# Tuning an antibody Fv against a bacterial glutaredoxin

The target, a glutaredoxin from a Rickettsiales bacterium: MKKISIFTSLICPYCTTAKKVLVEQGHDYREIIVDGDQNSKNIMIKKSGGRKTVPQIFIDDFHIGGCEDLINAVNTGFFDKKINEK

The starting antibody Fv: VH: EVKLVESGGGLGQPGGSLRLSCATSGFTLRKYAMNWARQPPGKALEWLGFIISLGNTETTEYSASVKGRFTISRDNSQGILYLQMNTLRAEDSATYYCARLYDYRLDYWGQGTSVTVSS VL: DVLMTQTPLSLPVSLGDQASISCRFSQSLLRSNGDNYLEWYLQKSGQSPKLLIYKASNRASGVPDRFSGSGSGTDFTLKISRVEAEDLGVYYCFQGHNLVYTFGGGTKLEIK

A model of the two together, with the target as the first chain:
């Protein structure tokens, strides 16, 4: 079963929107808050190929992107294909 | 106001190429998946493919009928969507539409541009 | 690939009749969130298609309540309770399974 993770900050409207989108689609996710956690922020930057902003969403190790990228992936069926891929 | 305007249609020859454009305005192109569809005269609509921005890349998908012959691309800064049509066939004769996808639905459509491939 | 069948291809009616159009699929369009991702479009002569129904049963903005969508999984129906002249045209169902979007074959709603 593939796992969804989202890197966030505590005061982040785009992060709130992204989590809402995931819940509305019926998905569980692991939230990784990067505030005061430089190790987690460095992991986010490395896994995203250099993105320093939140949110960043992953399906296992596959980088979906930020909030706008998540919305596009969900709205086109790309997210569902990736979550259900073997 | 969201607007989509196709151009570049015309007469093509079998085995030849044509490039269609879709000028967009009233929204940020990168934020949406964009699609091409076509309709041969007197026939049903046919979805051809889409382009979407994911992470650092532009990703495309195509219907089986055009995969390998047609390429979708876009210039997000200029707001222009393209359809490169190679190896044209007579059955490619149709009105071509660009359309914006949101939540599995095509919410805005252009007026269409006509392509005729001589038989 | 998801196979789909839209019936009928031609639907002659008198004004005021009820009309019913069917789409059937080889695989379910029901997602884990409980929504069915099936849309209905109307294309009037000389015009681009316009959205009527999204997620099987929700009317798009400005669509009269005489249009209703129903069904789940593999079988879906569009009904028009009382056909008016402005309803004439070609109706299409539309879906995007596994990133491949498809239109149904169309149903031409026309006067007898």
């Amino acid at each position: 079963m593939k796992k969804i993770s989202i890197f966030t900050s505590l005061i982040c409207p785009y992060c709130t929107t992204a989590k809402k989108v995931l819940v509305e689609q019926g998905h569980d996710y692991r939230e990784i808050i990067v505030d005061g956690d430089q190790n987690s922020k460095n992991i986010m930057i490395k896994k995203s190929g250099g993105r320093k902003t939140v949110p960043q969403i992953f399906i296992d190790d596959f980088h979906i992107g930020g909030c706008e990228d998540l919305i596009n992936a969900v709205n086109t069926g790309f997210f569902d294909k990736k979550i259900n891929e073997k | 106001e969201v607007k989509l305007v196709e151009s570049g249609g015309g007469l093509g020859q079998p085995g030849g190429s044509l490039r269609l454009s879709c000028a967009t305005s009233g929204f940020t192109l990168r934020k949406y998946a964009m699609n091409w569809a076509r309709q041969p005269p007197g026939k049903a609509l046919e979805w051809l493919g889409f382009i979407i921005s994911l992470g650092n890349t532009e990703t495309t998908e195509y219907s089986a009928s055009v995969k390998g012959r047609f390429t979708i691309s876009r210039d997000n800064s200029q707001g222009i969507l393209y359809l490169q049509m190679n190896t044209l066939r007579a059955e490619d004769s149709a009105t071509y539409y660009c359309a914006r996808l949101y939540d599995y639905r095509l919410d805005y459509w252009g007026q269409g541009t006509s392509v005729t491939v001589s038989s | 690939d998801v196979l789909m069948t839209q019936t009928p291809l031609s639907l002659p009616v008198s004004l005021g009749d009820q009309a019913s159009i069917s789409c059937r699929f080889s695989q379910s369009l029901l997602r884990s969130n409980g929504d069915n991702y099936l849309e209905w479009y109307l294309q009037k002569s000389g015009q681009s298609p316009k959205l009527l129904i999204y997620k099987a049963s929700n009317r798009a903005s400005g669509v009269p309540d005489r249009f209703s969508g129903s069904g789940s999984g593999t079988d879906f129906t569009l009904k028009i309770s009382r056909v008016e002249a402005e309803d004439l045209g070609v109706y299409y169902c539309f879906q995007g399974h596994n990133l491949v979007y498809t239109f149904g074959g169309g149903t031409k709603l026309e006067i007898k």

Antibody residues are marked HC for the heavy chain or LC for the light chain, and are numbered sequentially along each chain rather than by an antibody scheme. Residues without a prefix belong to the target.

The site lay mainly on the helical stretch from E68 to K81. At one end, HC R30 and HC K31 formed salt bridges with D69 and E68, while CDR-H2 reached R51, the strand residue I64 and a nonpolar patch at A73 and F78. CDR-H3 covered N75, T76 and G77. At the other end, the light chain met Q25, D80 and K81.

All structures and outcomes here were computed, with a model's assessment of the interface standing in for a binding experiment. Each mutant was made from, and compared with, the best design up to that point, called the working design.

1. LC S32→G left predicted binding about the same. This CDR-L1 serine had only grazed Q25, and glycine made no consistent contact with the target. The hydroxyl apparently contributed little at this edge of the site, and the working design stayed as it was.

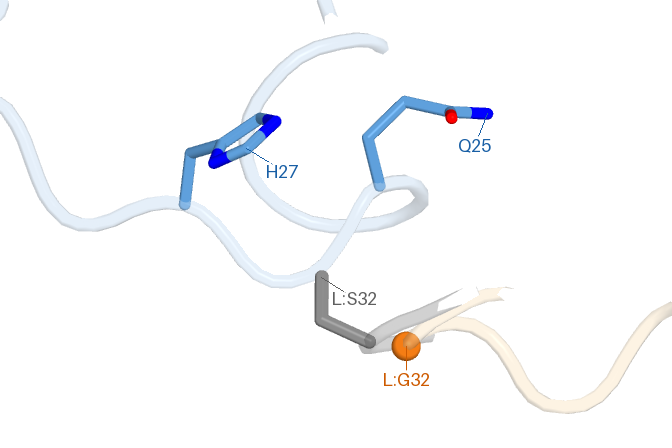
LC S32→G near Q25 and H27, with the old side chain in gray, the new one in orange and target residues in blue. Each close-up shows one of several predicted models, with close polar atoms joined by dashes; only those that persist from model to model count as bonds in the text.

2. With HC N56→T, the mutant was neither a better nor a poorer predicted binder. The CDR-H2 asparagine had hydrogen-bonded to R51, which the shorter threonine only brushed. That bond seemed dispensable, perhaps because an exposed polar group can bond to water almost as well as to a partner protein. The mutation was not kept.

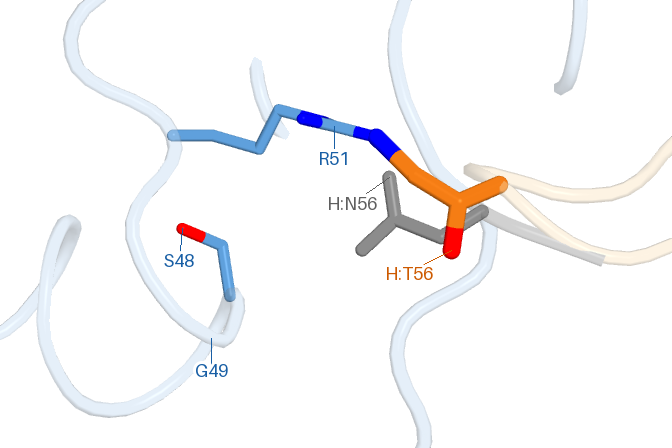
HC N56→T beside S48, G49 and R51.

3. LC N98→G gave a poorer predicted binder. The asparagine, in CDR-L3, had rested against K81, and with glycine the model could not place the antibody with confidence. Glycine removes the side chain and frees the backbone, so either lost packing or a looser loop could have been responsible.

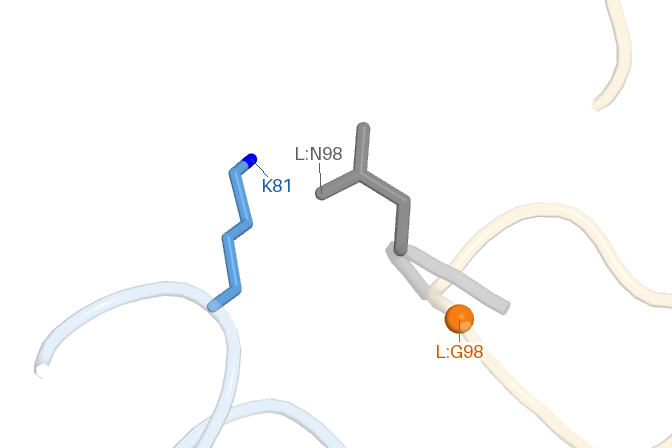
LC N98→G and the target's K81.

4. HC S53→G also produced a poorer predicted binder. The serine had made only glancing contact with D69 and N72, too little to explain why the mutant had no reliable pose. One possibility is that a second glycine so close to HC G55 made CDR-H2 too flexible.

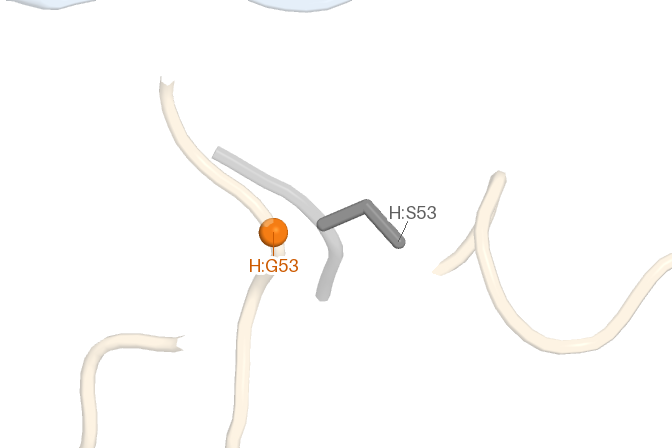
HC S53→G, with no target residue near enough to be drawn.

5. The HC L54→K mutant was a poorer predicted binder. Leucine had lain against A73 and F78, whereas the lysine version found no dependable binding position. A long, charged side chain was probably a bad match for this nonpolar patch, where it would have to shed water with little in return.

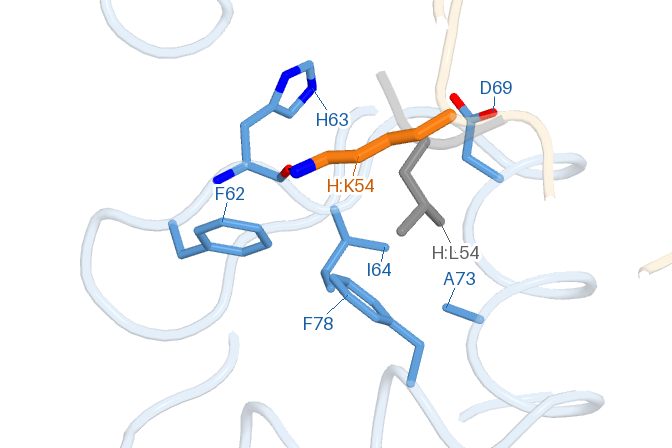
HC L54→K among F62, H63, I64, D69, A73 and F78.

6. LC R31→E made the antibody a poorer predicted binder. This CDR-L1 arginine had formed a hydrogen bond with Q25 and a salt bridge with D80. The mutant could not be positioned confidently, plausibly because glutamate removed a positive partner for D80 and offered a repelling charge instead.

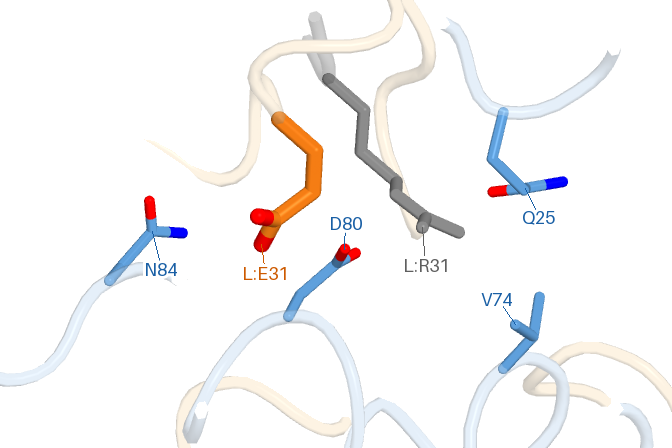
LC R31→E with Q25, V74, D80 and N84.

7. LC G34→V yielded a better predicted binder. Glycine had made no lasting contact, and valine just reached D80. So light a touch hardly explains the gain, but a branched residue restricts the backbone and may have settled CDR-L1 into a more suitable shape. This mutant became the working design.

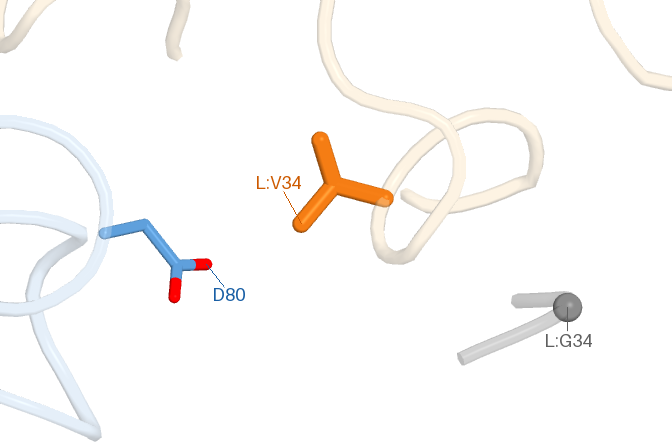
LC G34→V near D80, with the old binder laid onto the new pose.

8. HC D103→S resulted in a poorer predicted binder. The backbone of this CDR-H3 aspartate had hydrogen-bonded to the backbone of N75, while serine only skimmed that residue. Next door, HC Y104 lost its hydrogen bond to the G77 backbone. Since serine has the same backbone groups, the aspartate side chain probably helped by holding the loop in position.

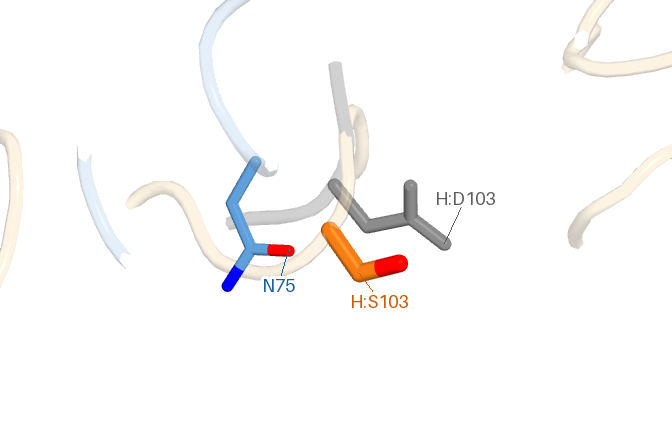
HC D103→S next to N75.

9. HC Y32→F made no real difference to predicted binding. Both rings sat just within reach of N72, suggesting that the hydroxyl mattered little. New hydrogen bonds appeared elsewhere, from the HC G55 backbone to D69 and from LC R31 to the Q25 backbone, but brought no overall gain. Tyrosine stayed.

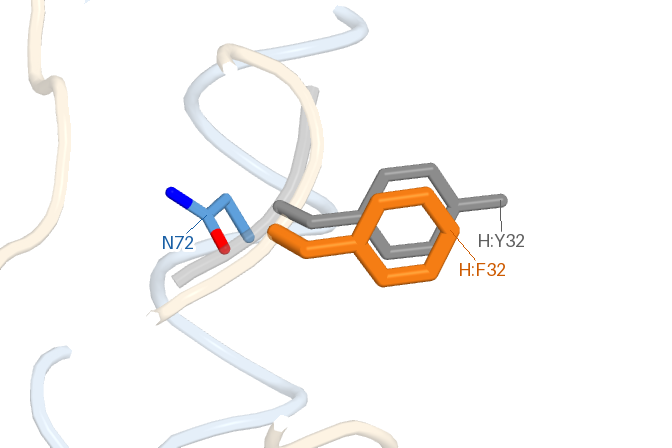
HC Y32→F beside N72.

10. LC R31→Y was a far poorer predicted binder. In the working design the arginine now packed against D80, and tyrosine left the complex without a trustworthy pose. Taken with the glutamate result, this suggested that a flexible, positive side chain suited the acidic neighbor better than either an acid or a rigid, neutral ring.

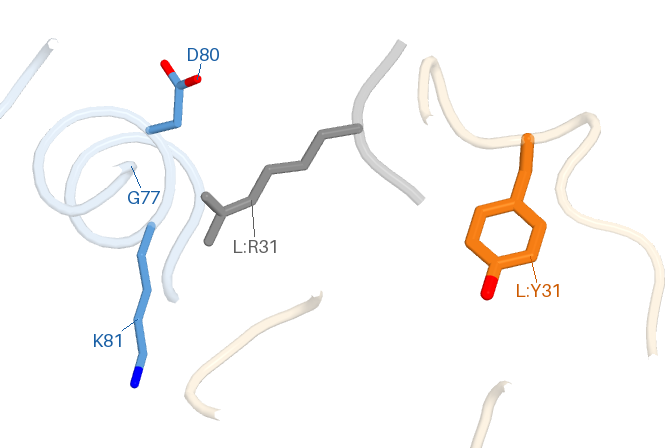
LC R31→Y near G77, D80 and K81, with the mutant laid onto the earlier design's pose.

11. HC Y104→E turned the working design into a much poorer predicted binder. The tyrosine had spread across N75, T76 and G77, hydrogen-bonding to the G77 backbone while its own backbone bonded to that of N75. With glutamate, the model found no convincing arrangement. The broad ring was gone, and a negative charge near D80 may have added to the cost.

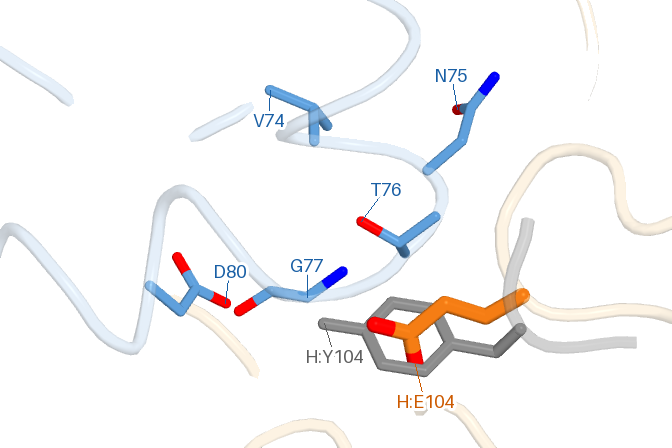
HC Y104→E against V74, N75, T76, G77 and D80.

12. HC Y104→N likewise gave a far poorer predicted binder, again with an uncertain pose. Asparagine is neutral, so charge alone could not account for both results. The likelier common cause was the loss of the aromatic side chain, whose flat face and reach suited the surface where the helix gives way to G77.

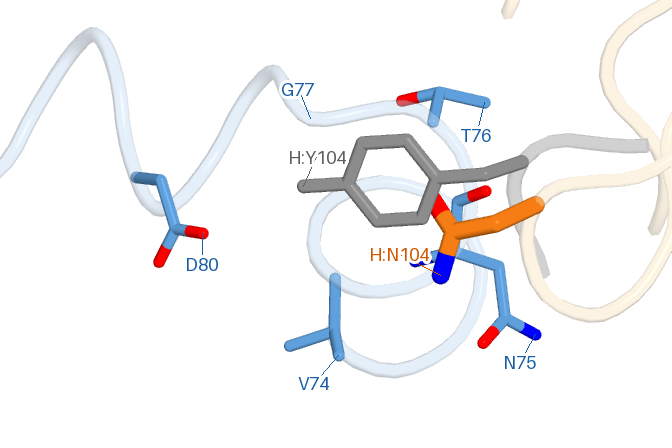
HC Y104→N near V74, N75, T76, G77 and D80, with the mutant laid onto the earlier design's pose.

13. HC D103→E was a poorer predicted binder. As with serine, the backbone hydrogen bond to N75 dwindled to a marginal contact. Glutamate kept the charge and added only a methylene group, so the loop seemed to depend on aspartate's particular length and geometry.

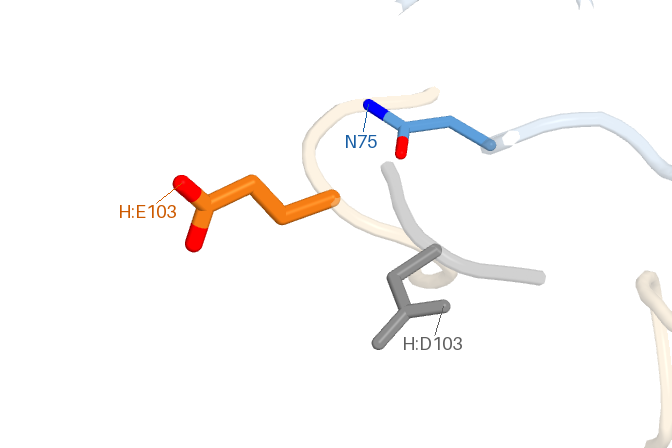
HC D103→E and the target's N75.

14. The antibody with HC A33→N was a much poorer predicted binder. This CDR-H1 alanine had lightly touched N72 and T76, and the mutant had no well-defined placement. A larger, polar side chain may simply not have fitted here. A residue that makes little contact can still matter by leaving room.

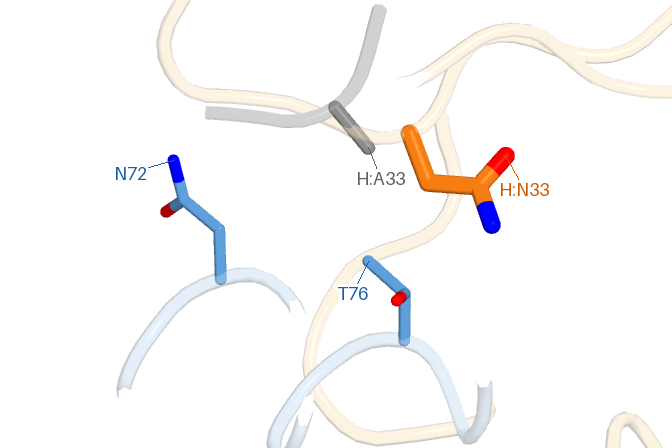
HC A33→N facing N72 and T76.

15. LC N98→Q was about as good a predicted binder as the working design, although packing against K81 faded to a faint touch. Close contact with K81 therefore seemed unnecessary at this position, and the earlier glycine result may have owed more to loop flexibility. Asparagine was retained.

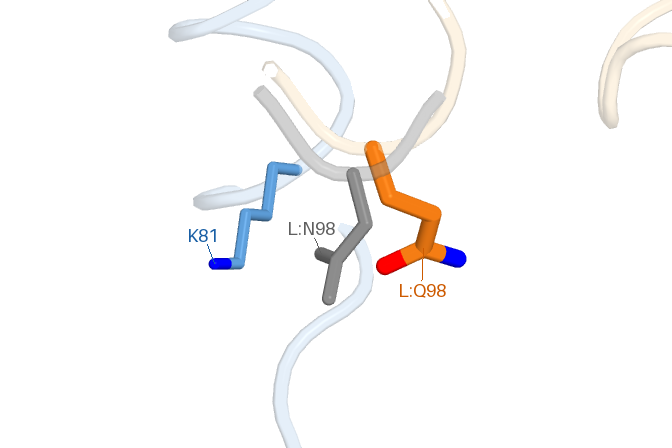
LC N98→Q beside K81.

16. HC L54→S gave a better predicted binder. Leucine had packed on A73 and F78, while serine lay against F62, I64 and F78. HC I52 and HC T59 also gained packing on F78, and HC G55 formed a backbone-to-backbone hydrogen bond with H63. A small, neutral residue apparently let CDR-H2 settle closer to the target's strand, which the long lysine would not have allowed. The mutation joined LC G34→V in the working design.

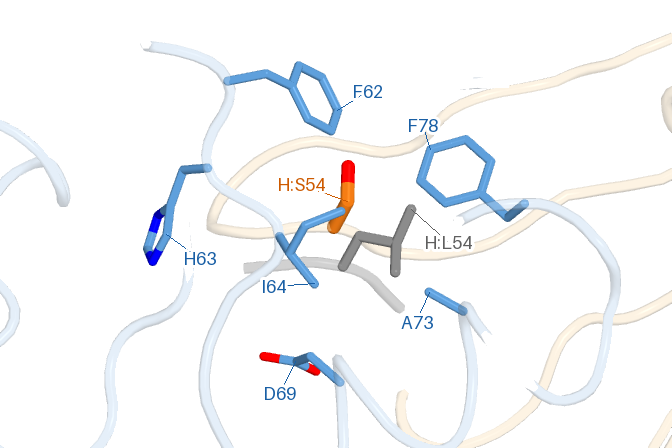
HC L54→S among F62, H63, I64, D69, A73 and F78.

17. With LC G96→R, the antibody was a better predicted binder. Glycine had made no stable contact, whereas arginine reached from CDR-L3 to hydrogen-bond with the N75 backbone. Carbonyls at the end of a helix often lack partners and suit a positive donor, which may explain the gain. It came even though HC I52 lost its packing on N72 and T76, and HC S54 came away from F78. The mutation was kept.

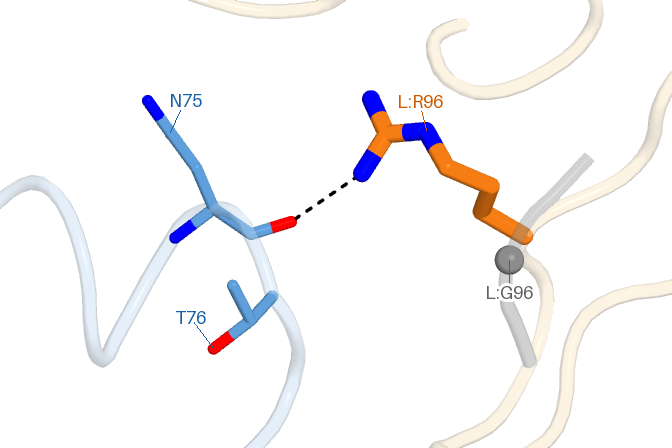
LC G96→R near N75 and T76, with the old binder laid onto the new pose.

The best design overall carried HC L54→S + LC G34→V + LC G96→R. It was a far better predicted binder than the starting antibody, and its interface was modelled with confidence.

Its sequence: VH: EVKLVESGGGLGQPGGSLRLSCATSGFTLRKYAMNWARQPPGKALEWLGFIISSGNTETTEYSASVKGRFTISRDNSQGILYLQMNTLRAEDSATYYCARLYDYRLDYWGQGTSVTVSS VL: DVLMTQTPLSLPVSLGDQASISCRFSQSLLRSNVDNYLEWYLQKSGQSPKLLIYKASNRASGVPDRFSGSGSGTDFTLKISRVEAEDLGVYYCFQRHNLVYTFGGGTKLEIK

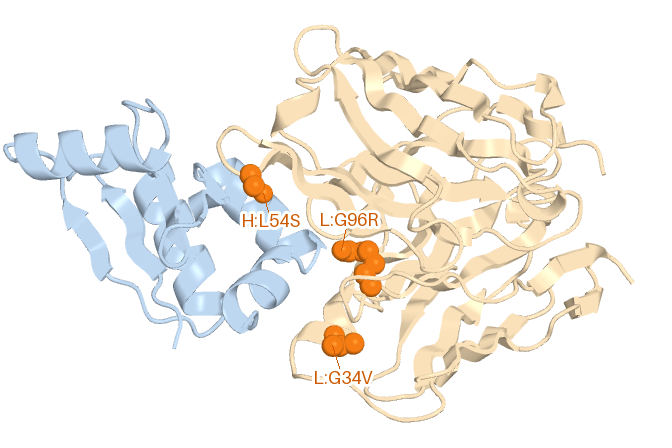
The final complex, with the target in pale blue, the antibody in pale orange and side chains that differ from the start as orange spheres.

What does this target want from a binder? The predictions favor close coverage of N75 through F78, combining packing with hydrogen bonds to the target's backbone. That means an aromatic ring at HC Y104, aspartate at HC D103 and a long, positive donor at LC R96. In the final model, LC Y101 bonded to the T76 backbone, HC F50 and HC L101 packed on T76, and HC I52, HC T59 and LC L99 surrounded F78, though none of these was mutated.

Around that center, the predictions favor a small, neutral serine at HC 54 beside F62, alanine at HC 33 and valine at LC 34. Arginine was preferred at LC 31, although it was not among the final model's main contacts. Complementary charges persisted at the edges, also untested: HC R30 with D69, HC K31 with E68 and HC E61 with K81.

The modelled results argue against lysine at HC 54, glutamate or tyrosine at LC 31, a bulkier polar residue at HC 33, and glycine at HC 53 or LC 98. They also discourage trading the HC Y104 ring for a smaller polar group, or swapping HC D103 even for glutamate. LC 32, HC 32 and HC 56 tolerated the modest changes tried, with no predicted gain.